Designing a minibinder against a predicted transcriptional regulator from Bacteroidota

Target sequence: MSNQKQKPSEAELEILQELWDKPGLTVTDIHQKLEAKKQVGYTTTLKQMQRMHDKGMLSRKKEGKLFIYFAELDEQLIKNSIFSKLSETLFKGSAKDMMMHLLGNQETTEEELRELRQWIEAKEKGGSK

Starting binder sequence: DEALEKYLGFVMENLKKLEEEAAGNPGVEFLRIVGIFIAVRMYRRERKKKGRKLTEEELKKLANEAIDPFIKLVNRAANMLNN

Predicted structure:
């Protein structure tokens, strides 16, 4: 009965992943971690974390002059919810096509996925070989 | 490659945790394959970067790290479908 079934945006998930890895970070701490991976402004990160706090996704407490933040969404429950929600809808062909597009070159990706599927199938049969 | 197979064993354990609430859903098998695909690409990149065999500790760490980009991709796809 919590916000654990809430599906975060891409930006929200990135911030949650940092706080699941190390809780109690400031906006500056989070910004530095995000800036190492993509171009993002400090004010953008600040506003996003404020919105996430207002939505109940983060909590914070004052430590000295600054707030430190904590993820209020449980890591495993959110990841399970994300996986479960998409797995339920992948019955639709358009969703599968979109996933293939997101993986890059669709033709190459389909061939690679076919090979991996065969490998997984062999392993699940107890590695008969 | 023995190291790759051991690594993928750790990855599959992590994926099983994600699947616990999705039993019977039609997309589970496809998503498992996608997750392994991403993990294999991460392994190859790390193997090339290091230029040596990865230790078991490094394999476990990489298997844990592989879940984040996989979940990020799944979340992006789910967000796009809601629109």
């Amino acid at each position: 009965m919590s916000n654990q079934k809430q599906k975060p945006s891409e930006a929200e998930l990135e911030i949650l992943q940092e706080l699941w890895d190390k809780p109690g970070l400031t906006v500056t701490d989070i910004h530095q971690k995000l800036e190492a991976k993509k171009q993002v402004g400090y004010t953008t990160t600040l506003k996003q974390m404020q919105r996430m706090h207002d939505k109940g996704m983060l909590s914070r407490k004052k430590e000295g002059k600054l707030f430190i933040y904590f993820a209020e969404l449980d890591e495993q429950l959110i990841k399970n919810s994300i996986f479960s929600k998409l797995s339920e809808t992948l019955f639709k062909g358009s969703a599968k096509d979109m996933m293939m597009h997101l993986l890059g070159n669709q033709e190459t990706t389909e061939e690679e996925l076919r090979e991996l599927r065969q490998w997984i199938e062999a392993k699940e049969k107890g590695g008969s070989k | 490659d023995e190291a790759l197979e051991k690594y993928l064993g750790f990855v599959m354990e992590n994926l099983k945790k994600l699947e616990e609430e999705a039993a019977g859903n039609p997309g589970v098998e496809f998503l498992r394959i996608v997750g392994i695909f991403i993990a294999v690409r991460m392994y190859r990149r790390e193997r090339k970067k290091k230029g040596r065999k990865l230790t078991e500790e490094e394999l476990k760490k990489l298997a844990n790290e592989a879940i984040d980009p996989f979940i990020k991709l799944v979340n992006r796809a789910a967000n796009m479908l809601n629109n």

All structures and outcomes described here are predictions from a structural model, plausible but untested by experiment.

1. Can you tell me whether K72L loses or gains affinity relative to the starting binder? Prediction: it gains affinity. In binder helix 3, Lys72 forms a salt bridge with target Glu14. Leucine gives that up but lies against target Leu13, Glu14 and Gln17, so broader packing seems to outweigh the charge pair. This mutant becomes the current lead.

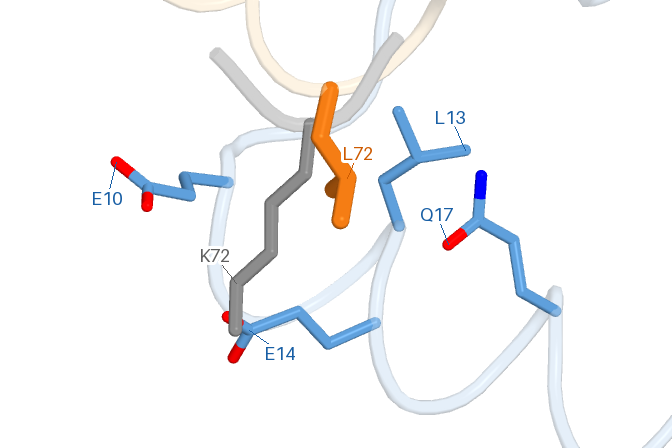
K72L beside target Glu10, Leu13, Glu14 and Gln17, with the old side chain gray, the new one orange and target residues blue. Dashes in these pictures mark polar contacts in a single prediction; only those that persist from model to model count as bonds in the text.

2. Could R44K+I67N+L72K give the binder a tighter hold on the target? Prediction: no, a far looser hold, with no reliable bound arrangement. In the current lead, Arg44 in helix 2 pairs with target Glu115, and Ile67 in helix 3 grazes target Lys79. Undoing the Leu72 packing probably contributes, but the three replacements cannot be separated.

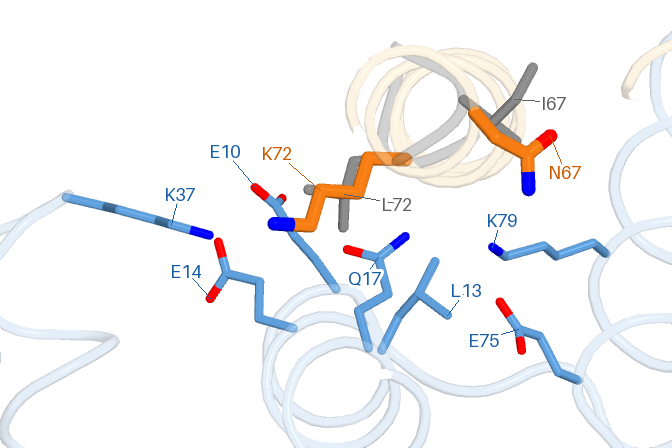
L72K and I67N overlaid on the earlier pose, near target Leu13, Glu14, Gln17 and Lys79.

3. Is I67Y+L72N+A77E affinity-enhancing, affinity-reducing or neutral? Prediction: strongly affinity-reducing. The model cannot place this mutant with confidence. Besides enlarging position 67 and removing Leu72, it changes Ala77 in helix 3, which nestles against target Leu86 and Met99. A charge in such oily surroundings is one plausible cost.

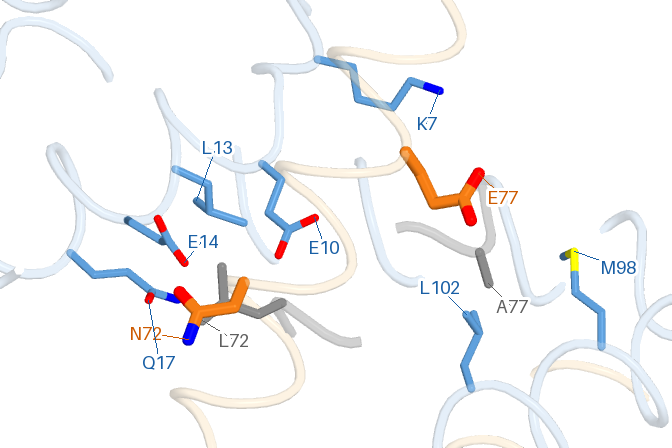
A77E and L72N overlaid on the earlier pose, with target Leu13, Glu14, Gln17, Met98 and Leu102.

4. Does L18Y+R41E+N82E lose or gain affinity against the current lead? Prediction: it loses a great deal. Tyr18 in helix 1 keeps leucine's contacts with target Lys79 and Phe83 and adds Asn80, while Glu82 in the binder's tail gains salt bridges to target Lys7 and Lys85. In helix 2, however, Glu41 drops arginine's hydrogen bond to target Thr108 and sits near target Glu112. That repulsion may outweigh the additions.

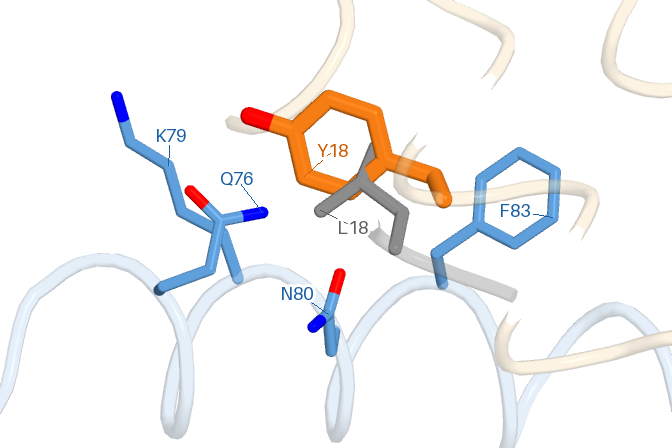
L18Y beside target Gln76, Lys79, Asn80 and Phe83.

5. Might N25H+I33Q+N75H tighten the hold? Prediction: no, the hold stays similar. His25, in the loop before helix 2, preserves hydrogen bonds to target Ser84 and Ser87, and His75 in helix 3 preserves one to the backbone of target Pro8. Gln33 in helix 2 packs much as isoleucine does and adds a hydrogen bond to target Trp119. The current lead stays.

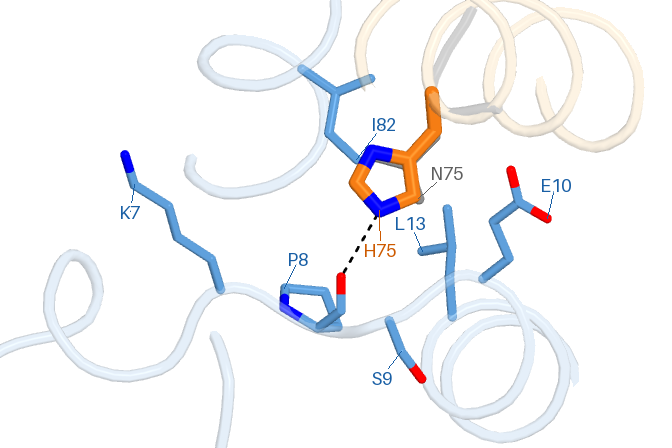
N75H beside target Pro8, Glu10, Leu13 and Ile82.

6. How would you classify E29D+R45E+D68K: affinity-enhancing, affinity-reducing or neutral? Prediction: strongly affinity-reducing, with no dependable pose. In the current lead, Glu29 and Arg45 of helix 2 form salt bridges, the first with target Lys123 and the second with target Glu107 and Glu112. Asp68 of helix 3 pairs with target Lys79. The two charge reversals probably turn attraction into repulsion.

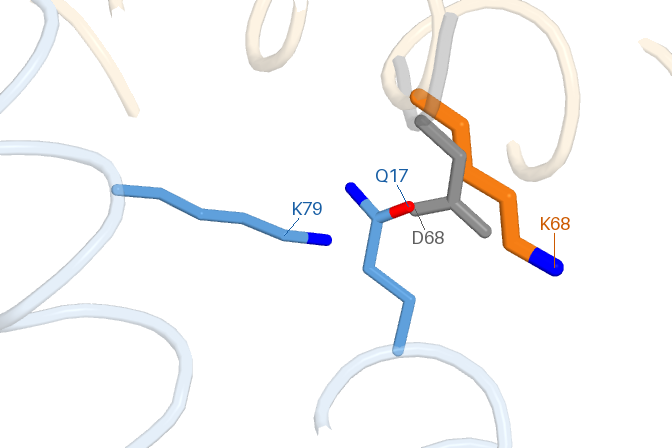
D68K overlaid on the earlier pose, beside target Gln17 and Lys79.

7. Would you expect L31F+I33N+R76L to lose or gain affinity? Prediction: it loses heavily, and its placement is uncertain. Leu31 in helix 2 fits among target Phe83, Leu86, Ser87, Leu90 and Met99, where a ring may be too bulky. The mutant also removes Ile33, which rests on target Trp119 and Ile120, and Arg76, which pairs with target Glu10, so the blame may be shared.

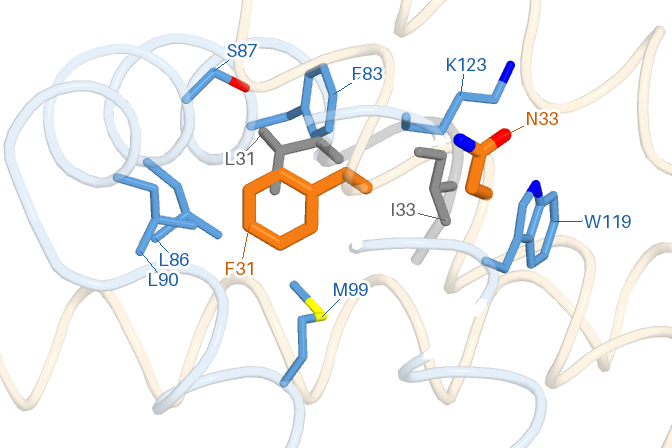
L31F and I33N with target Phe83, Leu86, Leu90, Met99, Trp119 and Lys123.

8. Could L73F give the binder a firmer grip? Prediction: no, a looser one. At this helix 3 position, leucine and phenylalanine both touch target Met99, Leu102 and Leu103. The contacts do not explain the loss, though a rigid ring may fit the patch less comfortably.

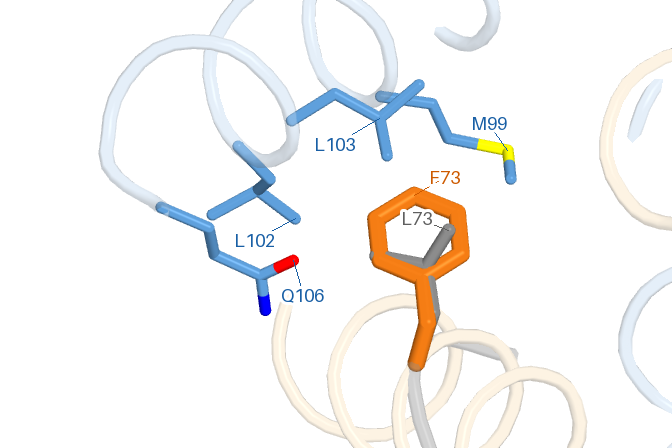
L73F beside target Met99, Leu102, Leu103 and Gln106.

9. Does N25Q+E29D+N75M count as affinity-enhancing, affinity-reducing or neutral? Prediction: affinity-reducing. Binder Gln25 still hydrogen-bonds to target Ser84 and Ser87, but the shorter Asp29 loses the salt bridge to target Lys123. Binder Met75 exchanges the hydrogen bond to target Pro8 for packing against Pro8 and Glu10. No single replacement can be held responsible.

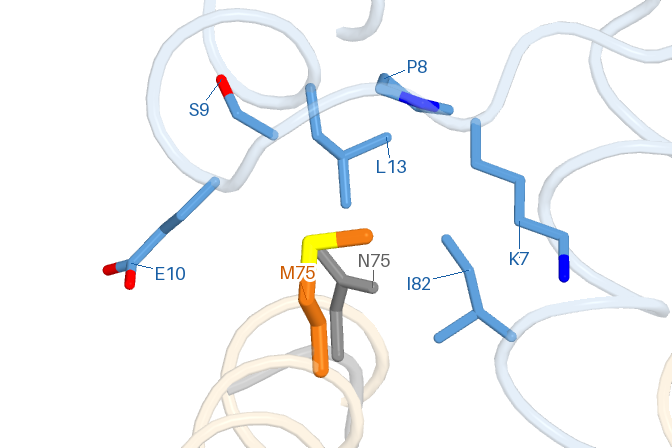
N75M beside target Pro8, Glu10, Leu13 and Ile82.

10. Can you say whether R76T loses or gains affinity? Prediction: it loses a great deal, leaving no trustworthy pose. Arg76 in helix 3 forms a salt bridge with target Glu10 and leans on target Leu102. Threonine is uncharged and probably too short to span the site. Because this replacement comes alone, it points directly to the importance of Arg76.

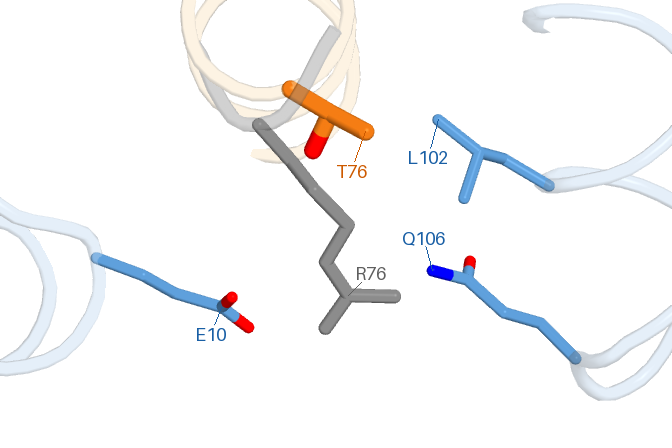
R76T overlaid on the earlier pose, beside target Glu10, Leu102 and Gln106.

11. Could I71M+V74A+A78L tighten the hold? Prediction: yes, a tighter hold. Along binder helix 3, Met71 keeps isoleucine's contacts with target Lys79 and Ile82, and Ala74 largely withdraws from target Ile82 and Leu86. Where Ala78 touches only target Leu86, Leu78 also reaches target Lys7, Ile82 and Lys85. Redistributing bulk may improve the fit, and all three replacements pass together into the current lead.

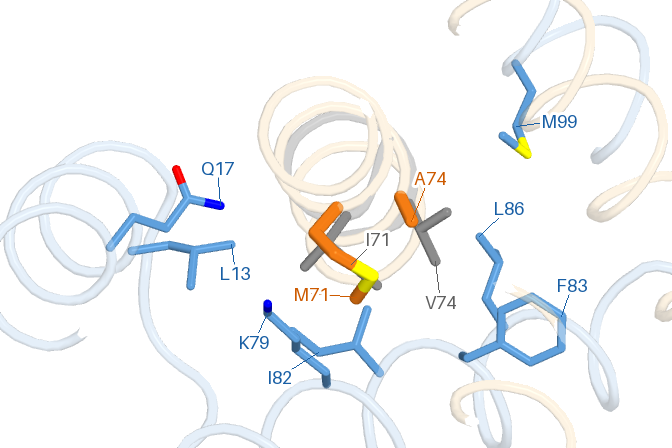
I71M and V74A beside target Lys79, Ile82, Phe83 and Leu86.

12. Is P26V+V28W+L31Y affinity-enhancing, affinity-reducing or neutral? Prediction: strongly affinity-reducing, and no convincing complex emerges. In the current lead, loop residue Pro26 touches target Phe91, while Val28 and Leu31 in helix 2 both meet target Phe83. Two large aromatics may crowd this surface, and losing proline may loosen the loop.

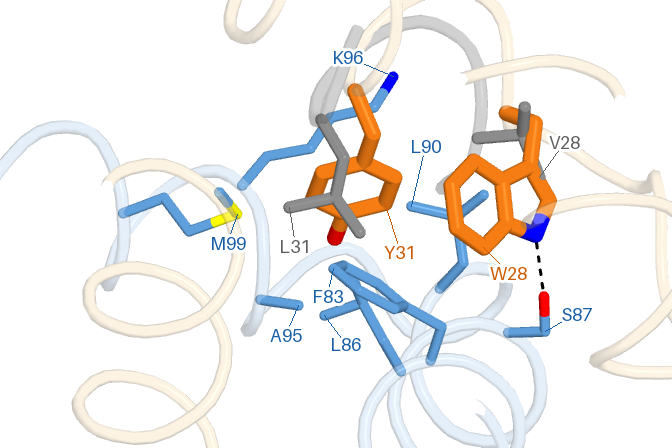
L31Y and V28W with target Phe83, Leu86, Ser87, Leu90 and Met99.

13. Does E21S lose or gain affinity? Prediction: neither gain nor loss. Glu21, in the loop after binder helix 1, hydrogen-bonds through its backbone to target Ser84, whereas serine rests against target Asn80. The charge appears dispensable, and the current lead is kept.

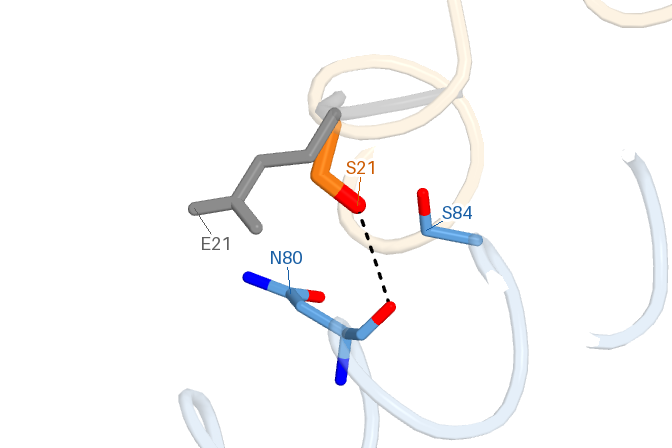
E21S beside target Asn80 and Ser84.

14. Might N75L give a tighter hold? Prediction: yes, the hold tightens. Binder Leu75 forfeits asparagine's hydrogen bond to the backbone of target Pro8, keeps contact with target Leu13 and Ile82, and adds Lys7 and Glu10. Its branched, nonpolar shape probably suits this site. Methionine here accompanies a predicted loss, but alongside other replacements. N75L joins the current lead.

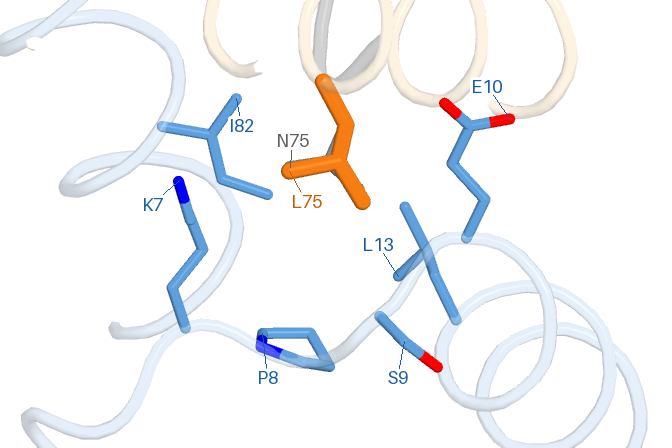
N75L beside target Lys7, Pro8, Glu10, Leu13 and Ile82.

15. Would you call I33T affinity-enhancing, affinity-reducing or neutral? Prediction: neutral. In the current lead, Ile33 only skims target Leu116 and Ile120. Threonine settles against Ile120 without apparent benefit, which suggests a peripheral position. The replacement is not kept.

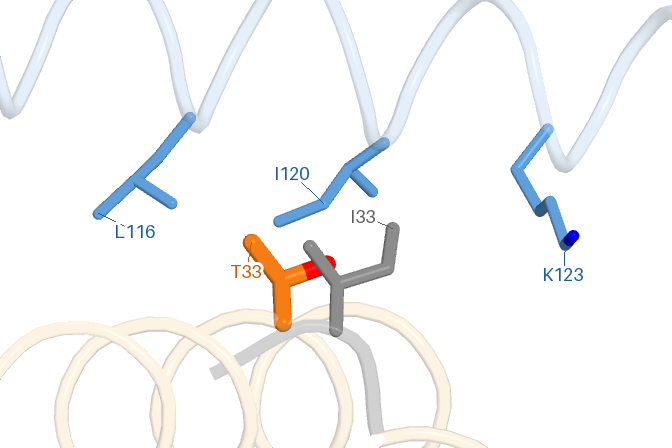
I33T beside target Leu116, Ile120 and Lys123.

16. Will V28Y lose or gain affinity relative to the current lead? Prediction: it loses heavily. Binder Val28 merely brushes target Phe83 and Ser87, while tyrosine presses against Phe83. Farther along helix 2, binder Phe37 and Arg41 lose their contacts with target Thr108, so the larger ring may shift how the helix sits.

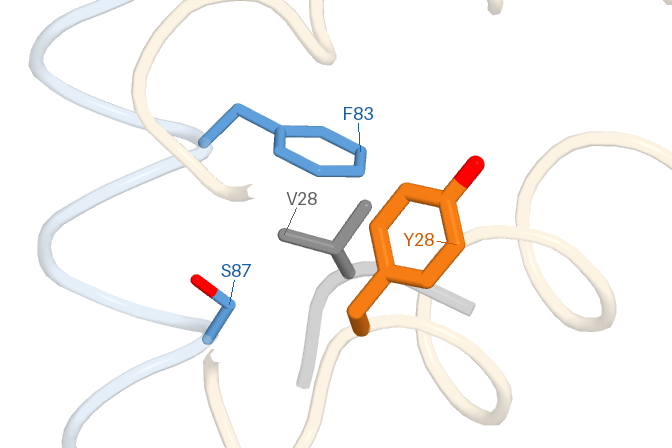
V28Y beside target Phe83 and Ser87.

17. Could E21S+N25A+I33T strengthen the grip? Prediction: no, it stays similar. Binder Ala25 loses the hydrogen bonds to target Ser84 and Ser87 but still touches Ser87 and Glu88. Binder Ser21 bonds to the backbone of target Asn80, and Thr33 meets target Ile120. These changes either balance or matter little, and none is adopted.

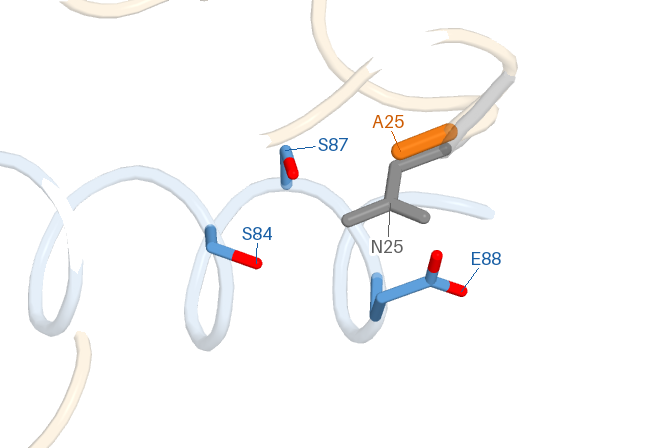
N25A, from the combined mutant, beside target Ser84, Ser87 and Glu88.

18. Is N25A alone affinity-enhancing, affinity-reducing or neutral? Prediction: neutral. Alanine again gives up the loop's side-chain hydrogen bonds, retaining only packing against target Ser87. Those bonds seem to add little, perhaps because water serves equally well as a partner. The current lead stands.

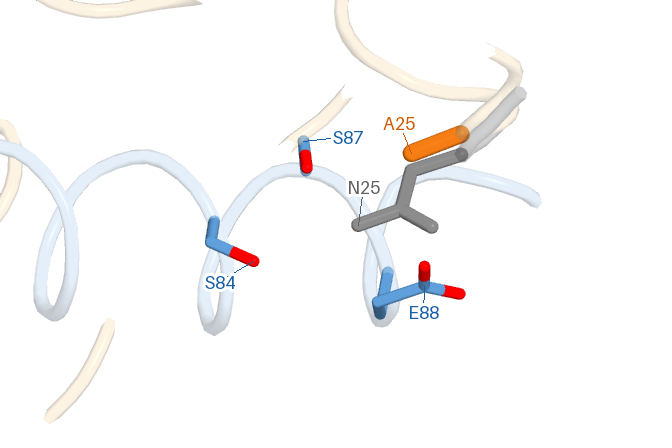
N25A beside target Ser84, Ser87 and Glu88.

The best design overall carries I71M+K72L+V74A+N75L+A78L, all in helix 3. It is predicted to bind far better than the starting binder, with a confidently modelled interface.

Final binder sequence: DEALEKYLGFVMENLKKLEEEAAGNPGVEFLRIVGIFIAVRMYRRERKKKGRKLTEEELKKLANEAIDPFMLLALRALNMLNN

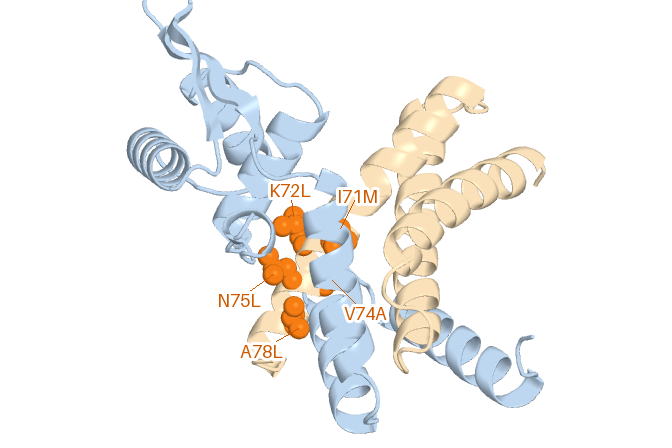
The whole final complex, with the target pale blue, the binder pale orange and side chains that differ from the start as orange spheres.

What, then, does this target want from a binder? The predictions favor a largely nonpolar face on helix 3, with Leu72 and Leu75 around target Leu13, and the combination of Met71, Ala74 and Leu78 along the target helix bearing Ile82 and Leu86. They favor keeping Arg76 opposite target Glu10, leucine over phenylalanine at position 73, and probably a small residue at 77.

On helix 2, they favor a compact Val28 and, on the evidence of combined replacements only, Leu31 in the hydrophobic patch around target Phe83 and Met99. Binder positions 21, 25 and 33 tolerate the smaller side chains tried there singly. The predictions argue against aromatic bulk at 28 and 73 and, less certainly, against rings at 31, a negative charge at 77 and charge reversals at 41, 45 and 68.